Biochemist: This site asks a binder to satisfy the backbone of an exposed strand while covering a helix that mixes greasy side chains with arginines. The target is a Roadblock/LAMTOR2 domain-containing protein from candidate phyla bacteria, and the binder is a 72-residue minibinder.

Target: MKIDDFTKIPRVLGAGLVSEDGFIIEGQAKFEYDTEKLGAIAARVVNRIKNSLGVAKASAIIYTKDNVLFLRDSADGIAFVICQKDANVGLVKIRLDKFA

Starting binder: DYVYILEITYTDKDGKEKTARLPPPVEADTSNPKDLEEARKAMAKALKARGDDPDDGGPLANIHIFVVRVLN

Structural biologist: The structures and binding changes here are all predicted, not measured. Initially, the binder's first strand pairs with the target strand from Ser59 to Tyr63, and its second helix lies against the target helix from Ile41 to Leu53. Each trial modifies the working design, our best binder so far.

Biochemist: Trial 1 makes E7K and Y10R. Glu7 pairs with target Ile61 and forms a salt bridge to Lys93; Tyr10 rests on target Leu53 and Val55. Keep or drop?

Structural biologist: Drop it; predicted binding suffers badly, and no reliable complex emerges. Lysine may repel Lys93, and arginine may suit the greasy patch poorly.

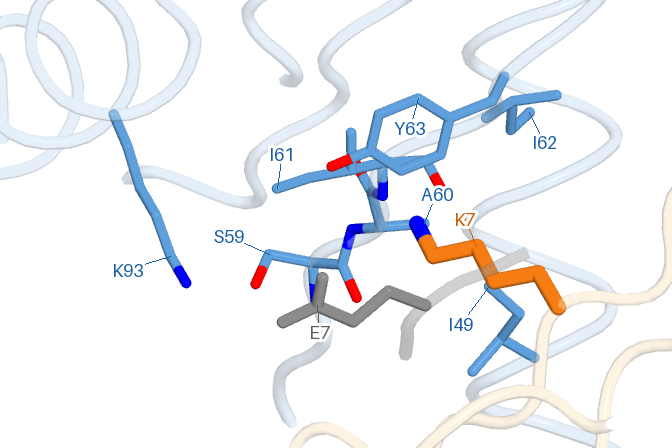
E7K overlaid on the earlier pose near Ile61 and Lys93, with the old side chain gray, the new one orange and target residues blue. In every panel, a dashed line is a polar contact in that particular model; the text goes by what most predictions agree on, which may be fewer bonds.

Biochemist: Trial 2 combines Y4Q, I63T and V67I. Tyr4 touches target Thr64, Ile63 touches Ile49, Ser52 and Leu53, and Val67 touches Val45 and Ile62. Is the interaction likely to be reinforced?

Structural biologist: No, likely undermined severely. The binder's placement becomes uncertain. A smaller, polar threonine may cover the target helix poorly, though any of these changes could contribute.

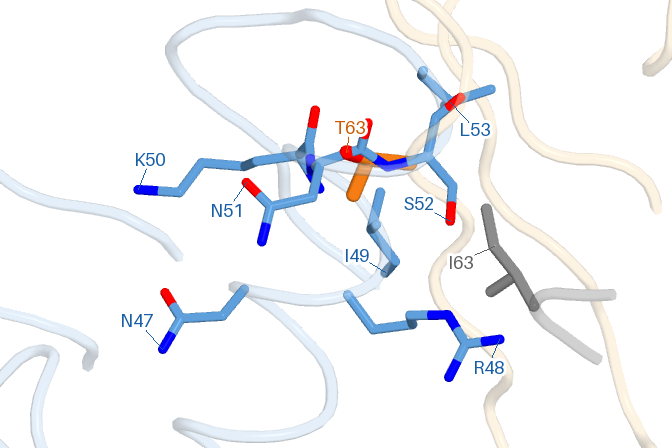
I63T overlaid on the earlier pose near target Ile49, Ser52 and Leu53.

Biochemist: Trial 3 makes T9V, L60Y and V70D. Thr9 pairs with target Ser59, Leu60 contacts Leu53, and Val70 contacts Ile41. True or false: binding weakens?

Structural biologist: True, greatly, in the prediction, which finds no dependable pose. Valine retains the backbone groups for pairing, so I suspect the bulkier tyrosine or the charge beside Ile41.

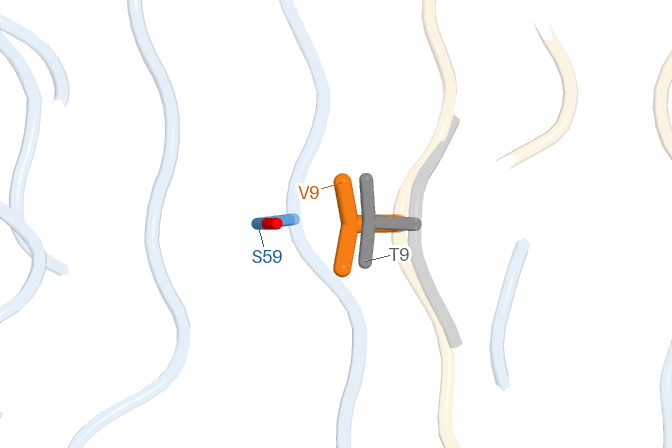
T9V beside target Ser59.

Biochemist: Trial 4 brings I8M, Y10T and L60W. Ile8 sits against target Ile49, while Tyr10 and Leu60 share Leu53. Would you keep it?

Structural biologist: No; expected binding falls sharply, with no convincing arrangement. Reshaping neighboring side chains together plausibly spoils their fit around Leu53.

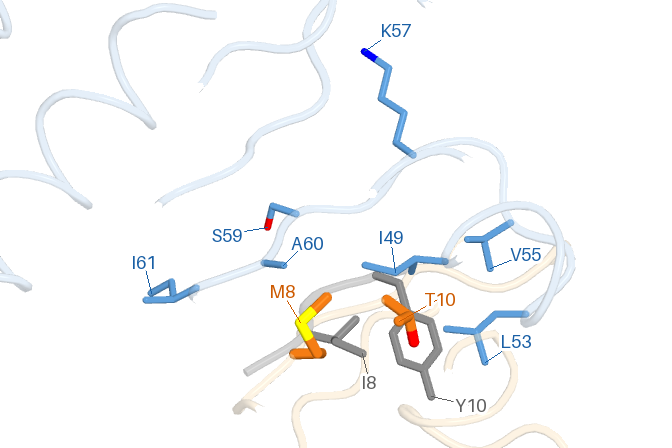
I8M and Y10T overlaid on the earlier pose near target Ile49, Leu53 and Val55.

Biochemist: Trial 5 makes Y4K, I5G and V70L. Tyr4 meets target Thr64, Ile5 pairs with and leans on Tyr63, and Val70 meets Ile41. Is the interaction reinforced?

Structural biologist: Yes, likely reinforced, and this becomes the working design. Lys4 makes a backbone hydrogen bond to target Tyr63 and touches Tyr63, Thr64 and Lys65. Gly5 retains its pairing, Leu70 reaches Arg44 as well as Ile41, and binder Tyr2 now pairs with Lys65. Longer strand pairing and broader helix coverage could both help.

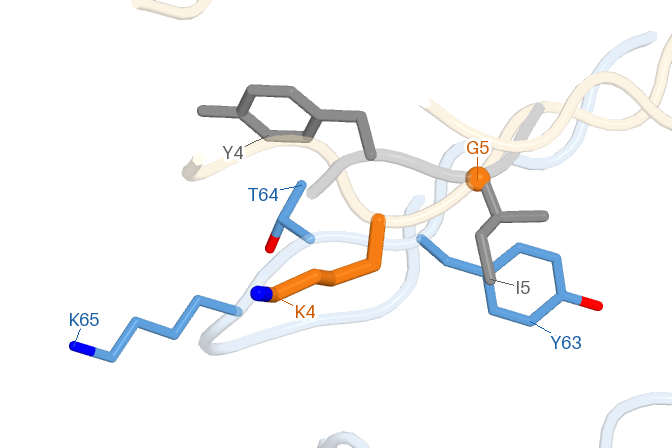
Y4K and I5G beside target Tyr63, Thr64 and Lys65.

Biochemist: Trial 6 makes K4Q, at that strand position, and F66D. Phe66 covers target Arg44, Val45 and Arg48. True or false: binding weakens?

Structural biologist: True, it is predicted to bind less well. Gln4 hydrogen-bonds to target Lys85, and Asp66 forms a salt bridge with Arg48 but leaves Arg44 and Val45. The polar gains apparently cannot replace the ring's coverage.

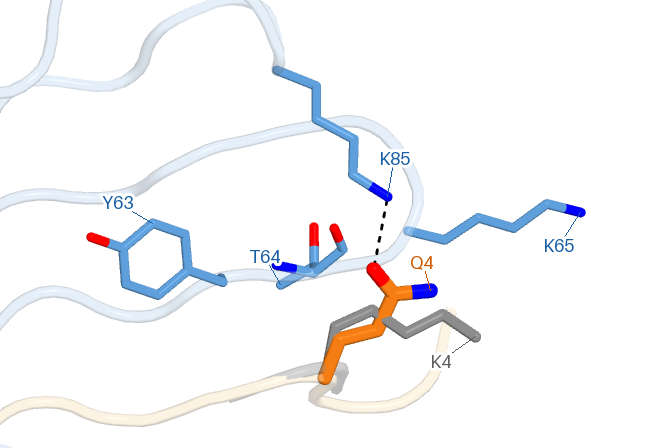
K4Q near target Tyr63, Lys65 and Lys85.

Biochemist: Trial 7 pairs I63G with L71Y. Ile63 lies against the target helix, and Leu71 touches target Ile41 and Ile62. Keep or drop?

Structural biologist: Drop it; computed binding is far poorer, and the pose is unresolved. Glycine removes a hydrophobic side chain and can loosen a helix, while tyrosine may crowd its neighbors.

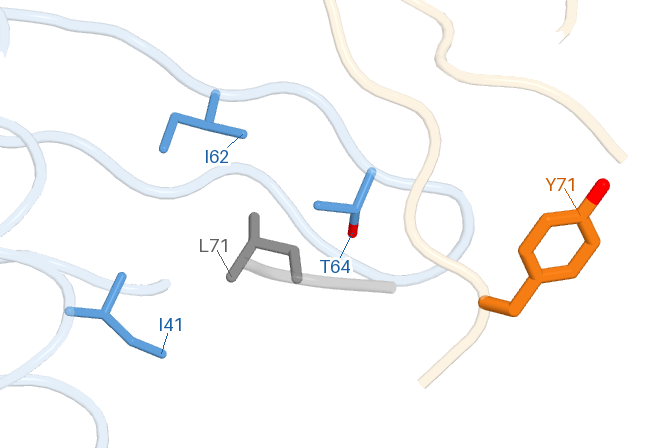
L71Y overlaid on the earlier pose near target Ile41 and Ile62.

Biochemist: Trial 8 makes I8V and V67R. Ile8 contacts target Ile49, and Val67 sits between Val45 and Ile62. Is the interaction strengthened?

Structural biologist: No, likely much weakened, without a trustworthy pose. Arginine would put a long, charged group into a greasy junction.

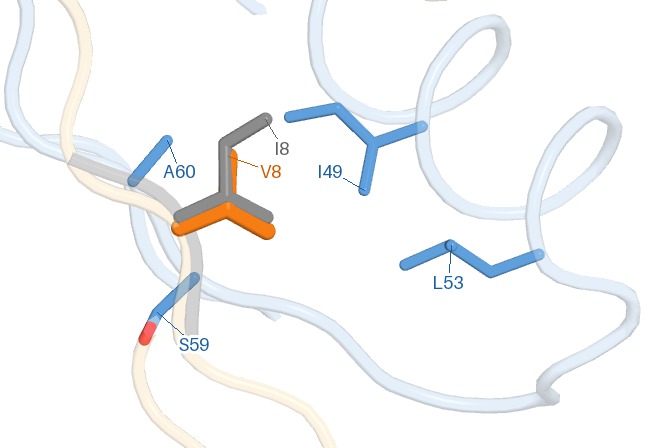
I8V near target Ile49 and Leu53.

Biochemist: Trial 9 combines I8V with Y2F and D56S. Tyr2 touches target Thr64 and pairs with Lys65; Asp56 touches Leu53. True or false: binding weakens?

Structural biologist: False; predicted binding is about equal, so the working design stands. Val8 still reaches Ile49 and Phe2 keeps the backbone bond, though Ser56 only grazes Leu53. That points to V67R as the previous trial's problem.

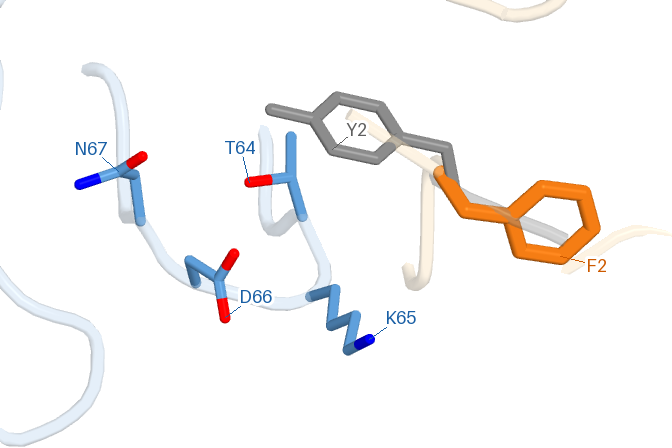
Y2F beside target Thr64 and Lys65.

Biochemist: Trial 10 makes L6F, I63S and F66H. Leu6 began against target Ile62, while Ile63 and Phe66 cover the target helix. Would you keep it?

Structural biologist: I would drop it; modelled binding deteriorates greatly, and no clear pose remains. Serine and histidine probably make too polar a cover, though Phe6 could also crowd the interface.

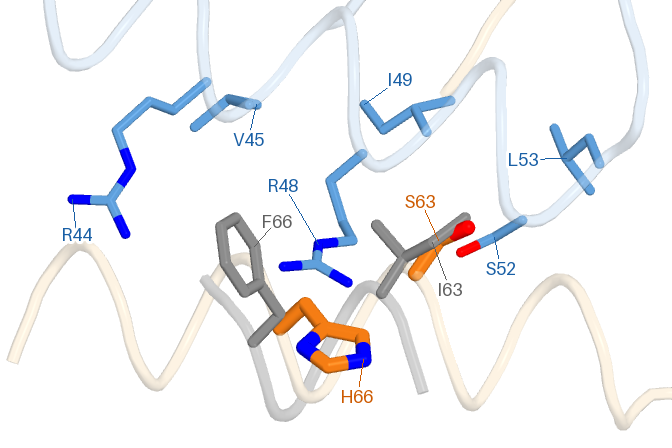
I63S and F66H near target Val45, Arg48, Ile49 and Leu53.

Biochemist: Trial 11 makes Y2P, K4Q and G5A, all in the stretch paired with target Tyr63 and Lys65. Is the interaction reinforced?

Structural biologist: No, likely left as is, and we carry nothing forward. The backbone bonds persist, Ala5 touches Tyr63, and binder Asp1 hydrogen-bonds to Thr64 and Lys65. This end seems tolerant, which casts suspicion on F66D in trial 6.

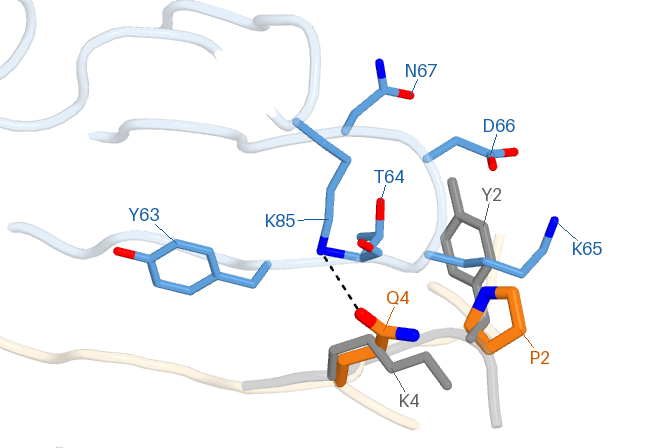
K4Q and Y2P near target Tyr63, Lys65 and Lys85.

Biochemist: Trial 12 makes F66W and L70D. Phe66 spans target Arg44, Val45 and Arg48; Leu70 touches Ile41 and Arg44. True or false: binding weakens?

Structural biologist: True, the prediction is weaker. Asp70 forms salt bridges with both arginines but loses Ile41, and Trp66 touches only Arg48. Again, charge pairing seems a poor exchange for hydrophobic contact.

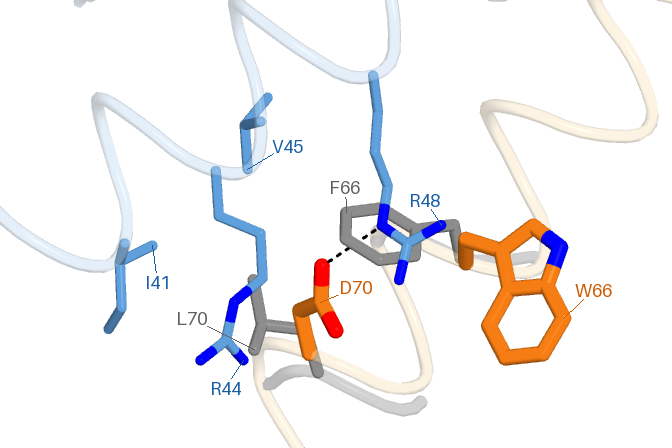
L70D and F66W near target Ile41, Arg44, Val45 and Arg48.

Biochemist: Trial 13 pairs L70D with F66Q, replacing those same residues. Keep or drop?

Structural biologist: Drop it; predicted binding suffers heavily. Gln66 hydrogen-bonds to target Arg48, and Asp70 forms a salt bridge with it. Only position 66 differs from trial 12, suggesting that even an imperfect ring serves better there than an amide.

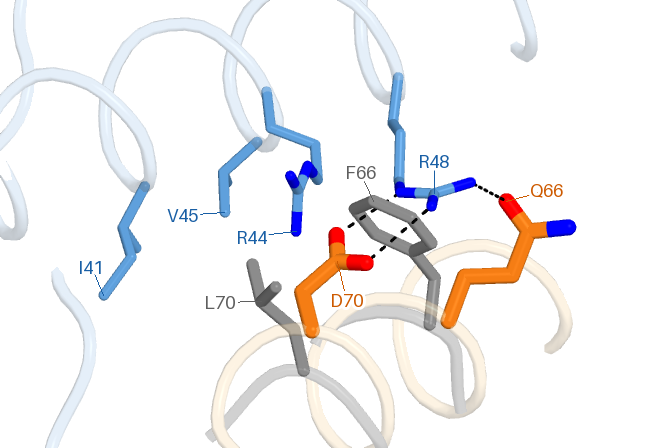
L70D and F66Q near target Arg44, Val45 and Arg48.

Biochemist: Trial 14 makes G5A, E7I and L70Y. Gly5 pairs with target Tyr63, Glu7 engages Ile61 and Lys93, and Leu70 meets Ile41 and Arg44. Is the interaction reinforced?

Structural biologist: No, likely undermined. Tyr70 adds target Val45, and Ala5 and Ile7 touch Tyr63, but the Lys93 salt bridge disappears. That loss may matter, though binder Tyr2 also loses packing.

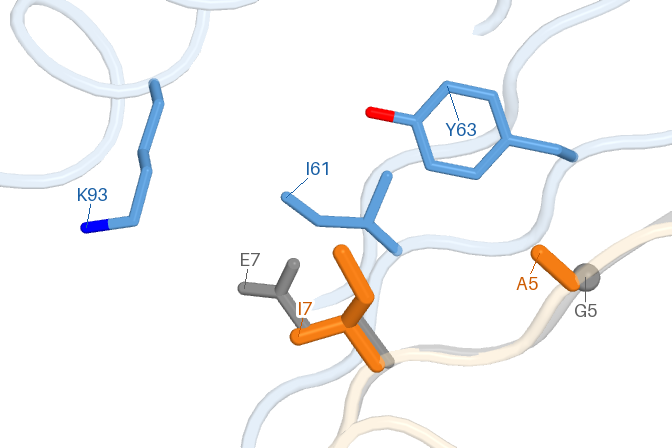
E7I and G5A near target Ile61, Tyr63 and Lys93.

Biochemist: Trial 15 makes E7L and L60S. Glu7 holds that salt bridge, and Leu60 rests on target Leu53. True or false: binding weakens?

Structural biologist: True, by a wide predicted margin. Leu7 keeps target Ile61 but cannot pair charges with Lys93, Ser60 makes no lasting contact, and binder Tyr2 releases Lys65. These losses probably add up.

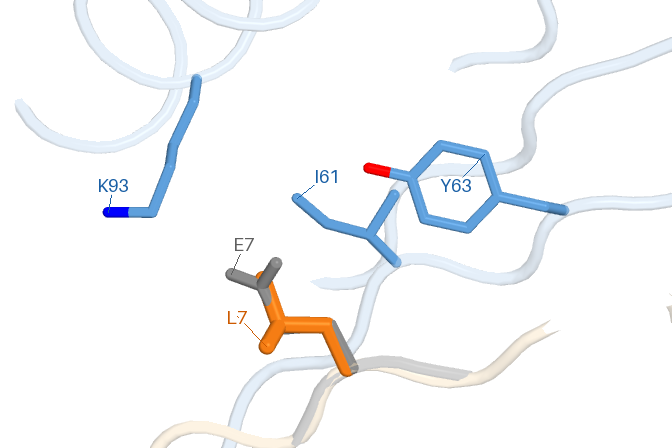
E7L near target Ile61 and Lys93.

Biochemist: Trial 16 makes Y10F, L60F and I63P, whose original side chains all touch target Leu53. Would you keep it?

Structural biologist: No; expected binding drops steeply, with no credible pose. Proline probably disrupts the binder helix, so we learn little about either phenylalanine.

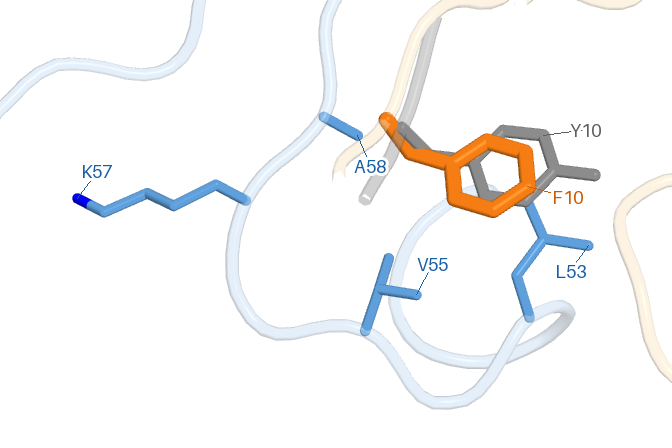
Y10F near target Leu53 and Val55.

Biochemist: Trial 17 makes Y2H and G57A. Tyr2 contacts target Thr64 and Lys65, while Gly57, in the second helix, has no persistent target contact. Is the interaction reinforced?

Structural biologist: Yes, likely reinforced, giving a new working design. His2 merely brushes the target and Ala57 stays clear, although binder Ile63 gains target Arg48. The contacts explain little; alanine may stabilize the helix.

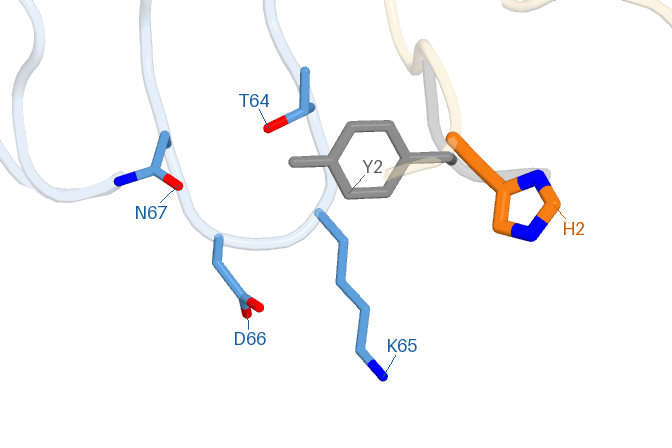
Y2H beside target Thr64 and Lys65.

Biochemist: Trial 18 makes D52F, P59A and N62K. Loop residue Asp52 has no regular target contact, Pro59 touches target Ser52 and Leu53, and Asn62 hydrogen-bonds to Arg48. True or false: binding weakens?

Structural biologist: False; it is predicted to bind better, and we adopt it. Ala59 keeps proline's contacts, while neither Phe52 nor Lys62 steadily touches the target. Binder Leu6 and Ile63 even lose contact with Ile62 and Arg48, respectively. The contacts don't explain the gain, though a more regular helix might.

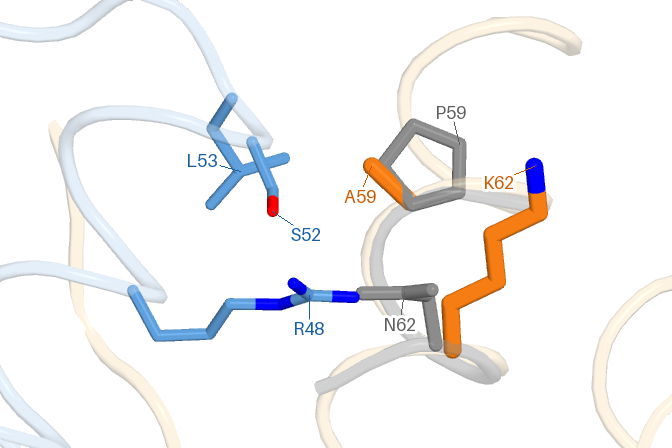
P59A and N62K near target Arg48, Ser52 and Leu53.

Biochemist: Which design is best overall?

Structural biologist: That one, carrying Y2H, Y4K, I5G, D52F, G57A, P59A, N62K and V70L. It has a confidently modelled interface and is predicted to bind far better than the start.

Final binder: DHVKGLEITYTDKDGKEKTARLPPPVEADTSNPKDLEEARKAMAKALKARGFDPDDAGALAKIHIFVVRLLN

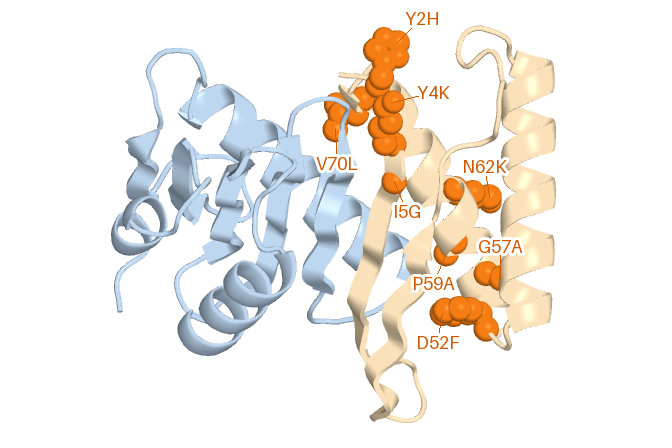
The final complex, with the target pale blue, the binder pale orange and side chains that differ from the start as orange spheres.

Biochemist: So what does this target want?

Structural biologist: The predictions favor a strand whose positions 4, 5, 7 and 9 pair with the backbone of target Tyr63, Ile61 and Ser59, with glutamate at 7 facing Lys93. Side chains near the binder's amino terminus can vary.

They also favor hydrophobic coverage. Binder Ile8, or valine, meets target Ile49; Tyr10, Leu60 and Ile63 surround Leu53; Phe66 spans Val45 and the flanking arginines; and Val67 and Leu71 meet Ile62. Leucine at 70 accompanies an improvement, although its contacts fade in the final model. Alanines at helix positions 57 and 59 accompany gains too, without individual proof.

Since the changes come in groups, the warnings are inferences: avoid small, polar or helix-breaking residues at 63, a charge at 67, losing Glu7, and trading hydrophobic coverage at 66 or 70 for salt bridges to the target's arginines.